User: The target is N-acetylmuramoyl-L-alanine amidase from Eubacteriales.

Target sequence: MTMGVNCGHTIGGAGYGAVGFIKESNHTRLVGYALMEKLRAAGAKVVDCTVDKANTQAEYLVAAVALANREDLDWFISIHFNASAAHTGQGVEVYTYEGRQYQNALDVCSNIAAYGFKNRGVKAGTALYVIKNTKAKAILIEVCFCDNGQDVALYNRIGGADTIAQAILTAFTIRQ

Starting minibinder: MTEQERLFNKAYELYKKSGKDVIEFDFNGEKYTFQVNVEEEDDKDVFYFKDQLSITSYSIERRKRR

The two are predicted to dock like this:
């Protein structure tokens, strides 16, 4: 099984992620690299699709997709933390092409929600750049809202990135 | 009303007009593309807006007519 993993956003400058109680760009990498390590330990080939720097946000997205499309992936997984304009959003959601209800995507939502996060479900992400333009089956995971104090407190309390990465791993390796 | 609120209210109005789940428009000199998802509840609809760049999300609730 060959998996592509994208730690969402650049680490600074153009393409940098949301900033809330935690910095999204830092925590996508904490989760994503833990997931890559766990996938490799489970016997998967893992392609790191992370892009740390780009001149524009559009160039970041093009570069991430180019990495994902270099190989025939069974899945492409993009790791994100959410933010909302009103700072009132809570919970986990997963985006797929046309909102396809893949069991793996549903299991990511339920596995993470089982720790106490609101389960916002699997949503249509057809217009999201990395979902639209990758050739593999793609999911974009919004772990929780980095700008919501309850979500961040819960994320830290359950063990943070390692716990989240395990929940994601379980959604994919059990199916194999 | 903040600039962000004006941005998302415009996205909502364009969604209402077109019925399309992907909305593109210019706002304050910048081009935006949003993915729209709708959850239907008993007495309201919740409209979720996510930009194609995966940075910002927003939700709008509208009460259903009875």
């Amino acid at each position: 099984m060959t998996m592509g993993v994208n730690c969402g956003h650049t680490i600074g400058g153009a393409g940098y992620g949301a900033v809330g109680f935690i910095k999204e760009s830092n925590h996508t990498r904490l989760v994503g690299y833990a997931l890559m390590e766990k996938l490799r330990a489970a016997g998967a080939k893992v392609v790191d699709c992370t892009v740390d720097k780009a001149n524009t946000q559009a160039e970041y997205l093009v570069a991430a997709v180019a990495l994902a499309n270099r190989e025939d992936l069974d899945w492409f997984i993009s790791i994100h933390f959410n933010a909302s304009a009103a700072h009132t959003g809570q919970g986990v959601e997963v985006y797929t092409y046309e909102g396809r209800q893949y069991q793996n995507a549903l299991d990511v939502c339920s596995n993470i929600a089982a720790y106490g996060f609101k389960n916002r479900g699997v949503k249509a992400g057809t217009a999201l750049y990395v979902i639209k333009n990758t050739k593999a089956k793609a999911i974009l995971i919004e772990v929780c809202f980095c700008d919501n104090g309850q979500d961040v407190a819960l994320y830290n309390r359950i063990g943070g990135a390692d716990t989240i990465a395990q929940a994601i791993l379980t959604a994919f390796t059990i199916r194999q | 009303m903040t600039e962000q609120e004006r941005l998302f209210n415009k996205a909502y109005e364009l969604y209402k007009k077109s019925g399309k789940d992907v909305i593109e428009f210019d706002f304050n000199g910048e081009k935006y593309t949003f993915q729209v998802n709708v959850e239907e509840e008993d007495d309201k609809d919740v409209f979720y807006f996510k930009d194609q760049l995966s940075i910002t999300s927003y939700s709008i609730e509208r009460r259903k007519r009875r």

Advisor: None of these binders has been made or tested, so every structure and binding effect is a prediction.

User: What does N37D do, on the binder's second strand?

Advisor: It is predicted to be tolerated, with no real gain, so the starting design stays the parent, the best so far on which each trial builds. Asn37 rests against target Lys123 and hydrogen-bonds to the Ala124 backbone. Aspartate trades that bond for a salt bridge with Lys123, but lies near the target's negative Glu93. These effects may cancel.

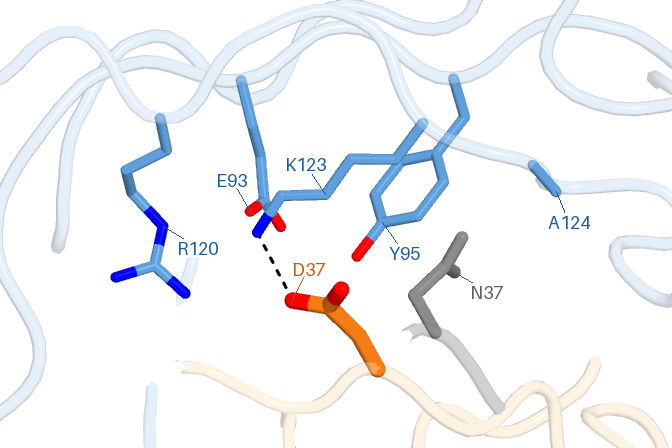
N37D, with the old side chain gray, the new one orange, and target residues including Glu93, Lys123 and Ala124 blue. Here and below, any dashes link polar atoms that lie close in one sampled model; the text follows the consensus of the predictions, so the two can differ.

User: And D51V, on the third strand?

Advisor: It scores far below the parent and is dropped. Asp51 only grazes target Leu128, yet with valine the binder cannot be placed reliably. The contacts don't explain this; perhaps aspartate helps shape the adjoining binder loop.

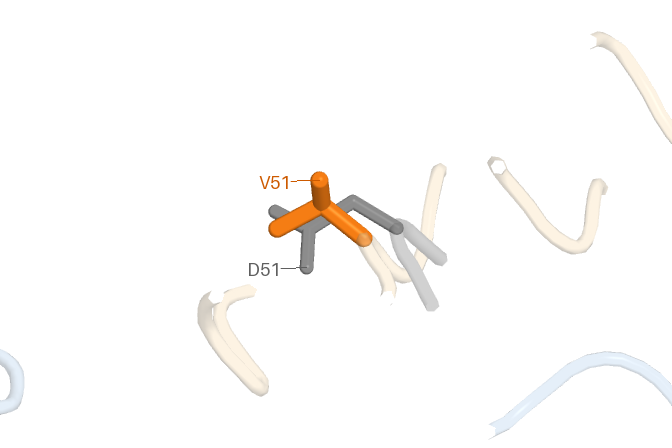
D51V, with no target residue near enough to be drawn.

User: How does L53A fare, in that loop?

Advisor: Predicted affinity increases, and this becomes the parent. Alanine touches the same target helix residues as leucine, Gln57 and Leu61, while binder Tyr48 gains contact with target Arg120 and binder Lys50 settles against target Glu142. A smaller side chain may let the binder seat more closely.

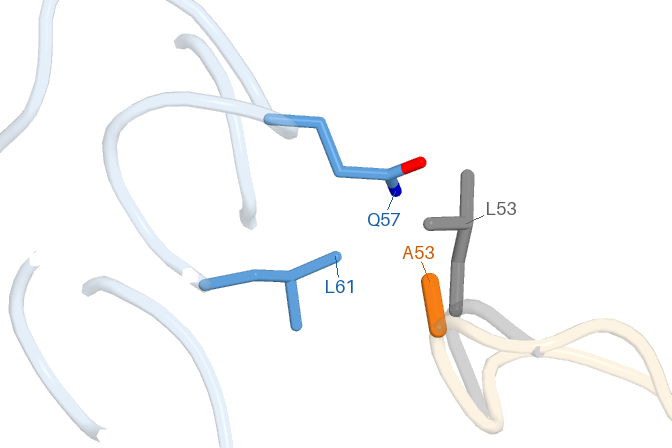
L53A beside target Gln57 and Leu61.

User: What about S54R, next door?

Advisor: The variant is predicted to bind more weakly, so serine stays. Ser54 sits against target His80 and hydrogen-bonds to Glu142. Arginine forms salt bridges with target Glu24 and Glu142 and hydrogen bonds with His80 and the Phe81 backbone, but binder Lys50 loses its close fit against Glu142. The cost of accommodating so long a side chain may outweigh the added bonds.

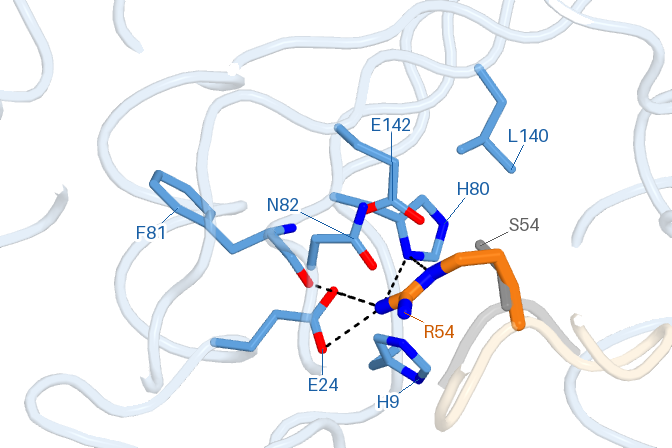
S54R among target Glu24, His80, Phe81 and Glu142.

User: What happens with V22P/N37A, on the first and second strands?

Advisor: The pair is predicted to be severely damaging and is discarded. In the parent, Val22 touches target Ala127, and Asn37 bonds to the target backbone at Ala124; the variant yields no dependable complex. Proline lacks a backbone NH and may disrupt the strand, while alanine cannot make asparagine's bond, but this trial doesn't separate their effects.

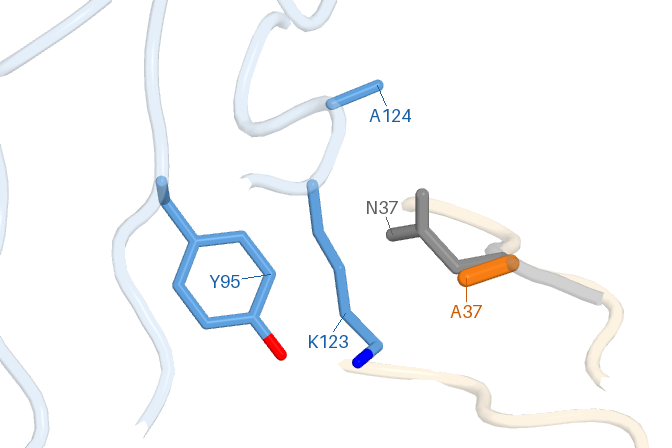
N37A, with the variant overlaid on the parent's pose, near target Tyr95, Lys123 and Ala124.

User: Back in the loop, what does S54D do?

Advisor: It scores about level with the parent, which is retained. Aspartate keeps serine's contact with target His80 and adds a hydrogen bond to it, but replaces the bond to target Glu142 with a close approach of like charges. Since aspartate is tolerated and arginine is not, size may matter more here than charge.

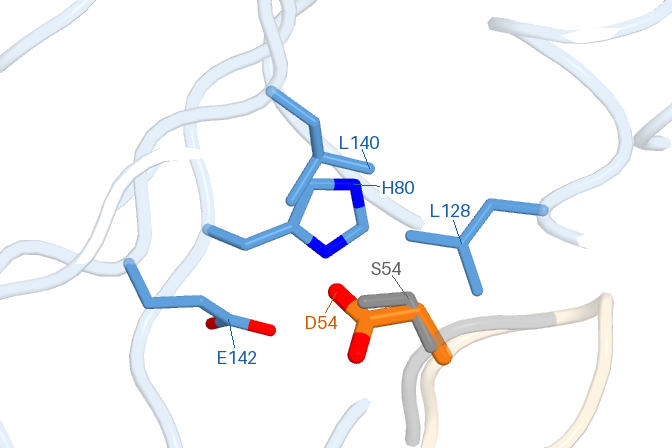
S54D near target His80, Leu140 and Glu142.

User: And E39W/K50Y, on the second and third strands?

Advisor: Predicted affinity decreases sharply, and neither substitution is kept. Trp39 gives up glutamate's salt bridge with target Lys123 and leans on Arg120. Tyr50 still reaches target Asn82 and Tyr95 and adds a hydrogen bond to Glu93, but loses lysine's salt bridge with Glu142. Losing these charge pairs is a plausible cause, though neither substitution is isolated.

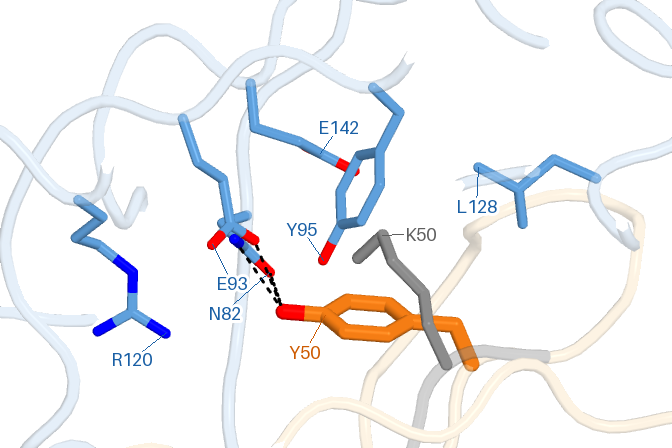
K50Y among target Asn82, Glu93, Tyr95 and Glu142.

User: What does E39R do alone?

Advisor: Predicted affinity is essentially unchanged, so Glu39 stays. The salt bridge with target Lys123 gives way to a hydrogen bond with the Val122 backbone. That bridge therefore looks replaceable, suggesting that the previous loss comes from removing binder Lys50 or from tryptophan's bulk.

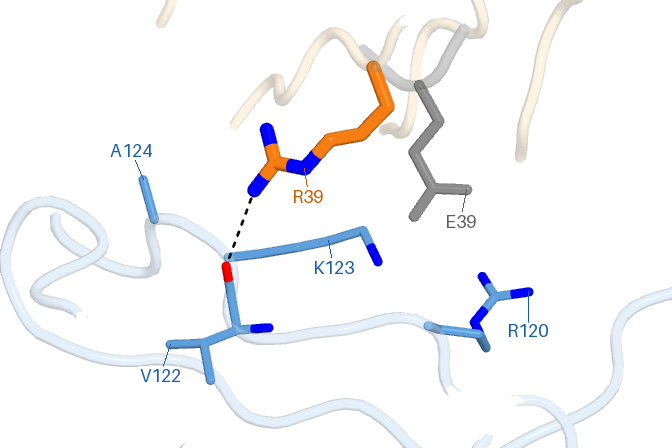
E39R near target Arg120, Val122 and Lys123.

User: How about I55Y, on the fourth strand?

Advisor: This design is predicted to bind more tightly and becomes the parent, carrying L53A too. Isoleucine touches target His9, whereas tyrosine nestles against His80, Leu128 and Leu140 and hydrogen-bonds to the Val130 backbone. Binder Gln52 also gains contact with target Ala127, though binder Ala53 eases away from target Gln57. Filling this largely hydrophobic pocket probably explains the gain.

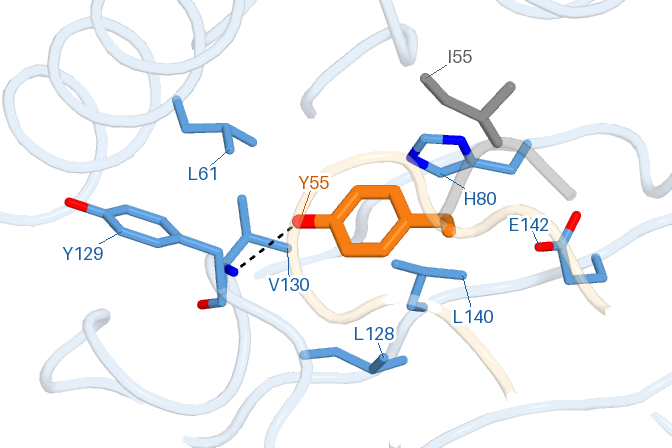
I55Y among target His80, Leu128, Val130 and Leu140.

User: And Y58E, further along that strand?

Advisor: It underperforms badly in silico and is set aside. Tyr58 lies against target Ala85; glutamate instead hydrogen-bonds to that residue's backbone. The binder shifts, and its Gln52 and Tyr55 lose their links to target Ala127 and Val130, respectively. The ring may steady the binding orientation in a way a flexible, charged side chain cannot.

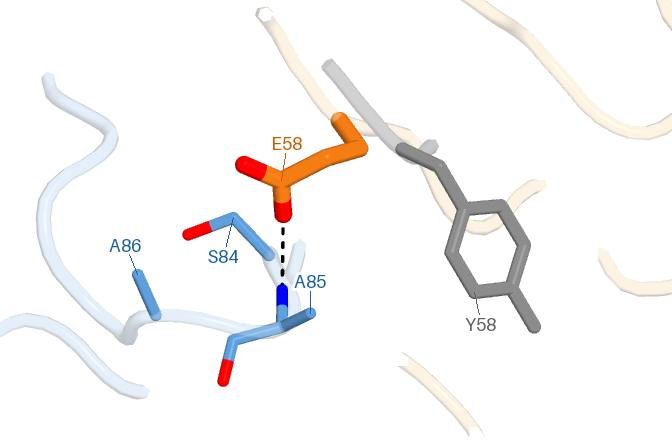
Y58E beside target Ser84, Ala85 and Ala86.

User: What comes of K50I/Y55I?

Advisor: Binding is predicted to be much weaker, so the parent stands. Ile50 loses the salt bridge with target Glu142 and only brushes Tyr95 and Leu128. Ile55 leaves the pocket and returns to target His9. That reversal undoes an earlier gain, so the lysine's share of the loss is uncertain.

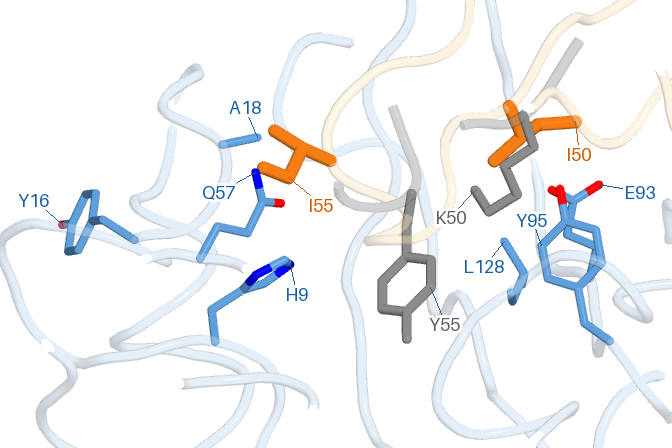
K50I/Y55I with target residues including His9, Tyr95 and Leu128.

User: What about Y55F?

Advisor: It is predicted to be tolerated, without displacing the parent. Phenylalanine loses the hydrogen bond to target Val130 but stays against His80, Leu128 and Leu140. This suggests that occupying the pocket matters more than tyrosine's hydroxyl.

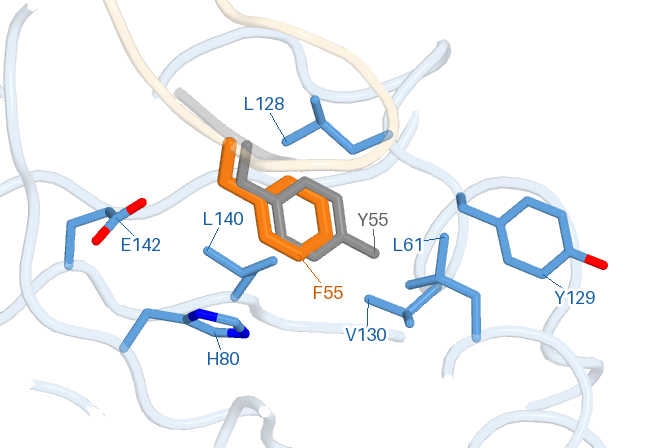
Y55F among target His80, Leu128, Val130 and Leu140.

User: How does Q35T/S57F fare, on the second and fourth strands?

Advisor: It scores far below the parent and is rejected. No trustworthy binding arrangement emerges. In the parent, Gln35 lies along target Ala124 and Gly125 and bonds to the Thr126 and Ala127 backbone, while binder Ser57 pairs backbone to backbone with target Ala85. Threonine may be too short, or phenylalanine too bulky, or both.

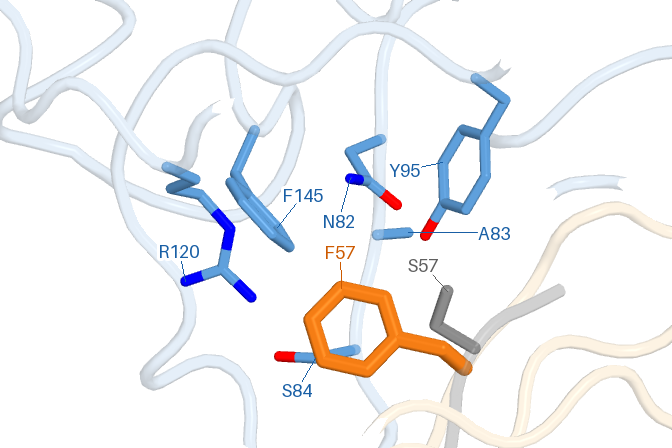
S57F near target Asn82, Ala83, Ser84 and Phe145.

User: And V22A, on the first strand?

Advisor: Predicted affinity decreases, so valine remains. Alanine scarcely reaches target Ala127, which valine covers. Binder Gln52 also loses contact with Ala127, and binder Tyr55 loses its bond to target Val130. Valine's small hydrophobic contact may support the surrounding interface.

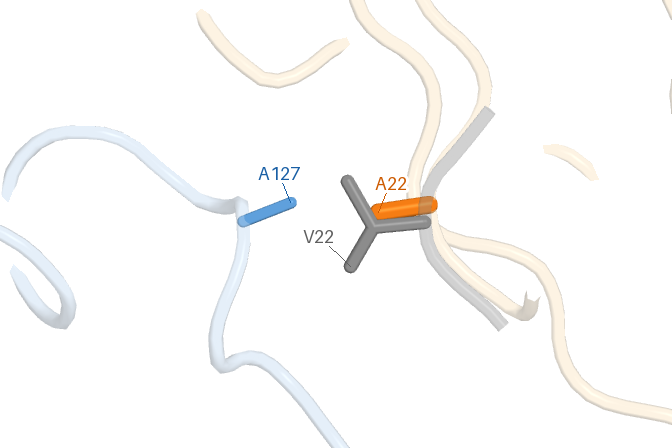
V22A beside target Ala127.

User: What does A53T/Y55L do?

Advisor: The pair outperforms the parent in silico and is carried forward. Where Ala53 only skims the target helix, threonine hydrogen-bonds to its Gln57 and rests against Leu61. Leu55 lacks tyrosine's hydrogen bond but keeps the pocket contacts with target His80, Leu128 and Leu140. Binder Gln52 gains a bond to the target's Ala127 backbone, while binder Glu39 loses its salt bridge with target Lys123. The loop may fit better overall, but neither substitution can be credited alone.

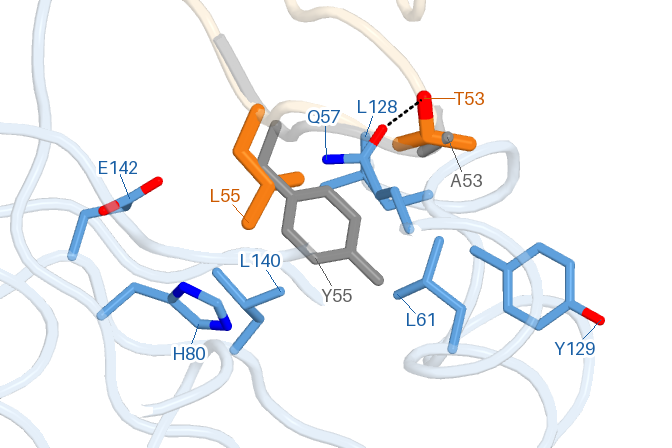
A53T/Y55L among target Gln57, Leu61, His80, Leu128 and Leu140.

User: Which design is best overall?

Advisor: That one, which differs from the start by L53T/I55L and is predicted to bind far more tightly than the starting design, with a confidently modelled interface.

Final sequence: MTEQERLFNKAYELYKKSGKDVIEFDFNGEKYTFQVNVEEEDDKDVFYFKDQTSLTSYSIERRKRR

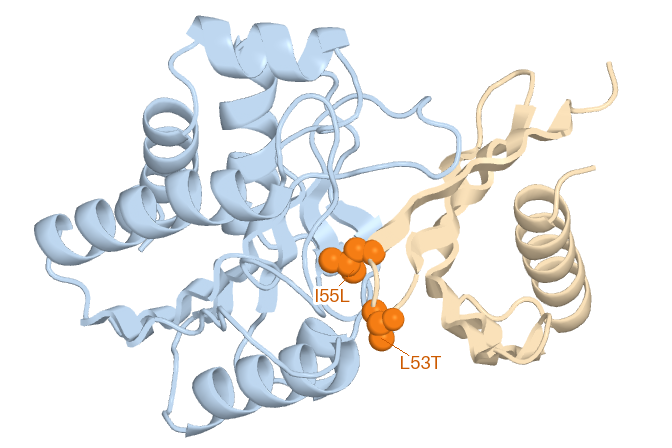
The whole final complex, with the target pale blue, the binder pale orange, and the changed side chains, Thr53 and Leu55, as orange spheres.

User: What does this target want from a binder?

Advisor: The predictions favor a hydrophobic side chain at binder position 55 that reaches target His80, Leu128 and Leu140. Tyrosine, phenylalanine and leucine all do, while isoleucine does not. In the binder's loop, they favor compact residues: alanine or, alongside Leu55, threonine at 53, facing target Gln57 and Leu61, and serine or aspartate at 54.

Around that core, binder Gln35, Asn37, Gln52 and Ser57 hydrogen-bond to the target's backbone, and binder Lys50 supplies a positive charge for target Glu142. Support for Gln35, Lys50 and Ser57 comes only from contacts and paired substitutions, and Gln52 is never varied. The predictions also favor keeping binder Val22 against target Ala127, binder Tyr58 against target Ala85, and binder Asp51 despite its minimal contact. Binder positions 37 and 39 are more forgiving, accepting aspartate and arginine, respectively.

The substitutions to avoid, on these predictions, are arginine at 54, valine at 51, glutamate at 58 and alanine at 22. A close fit appears to count for more here than extra hydrogen bonds or salt bridges.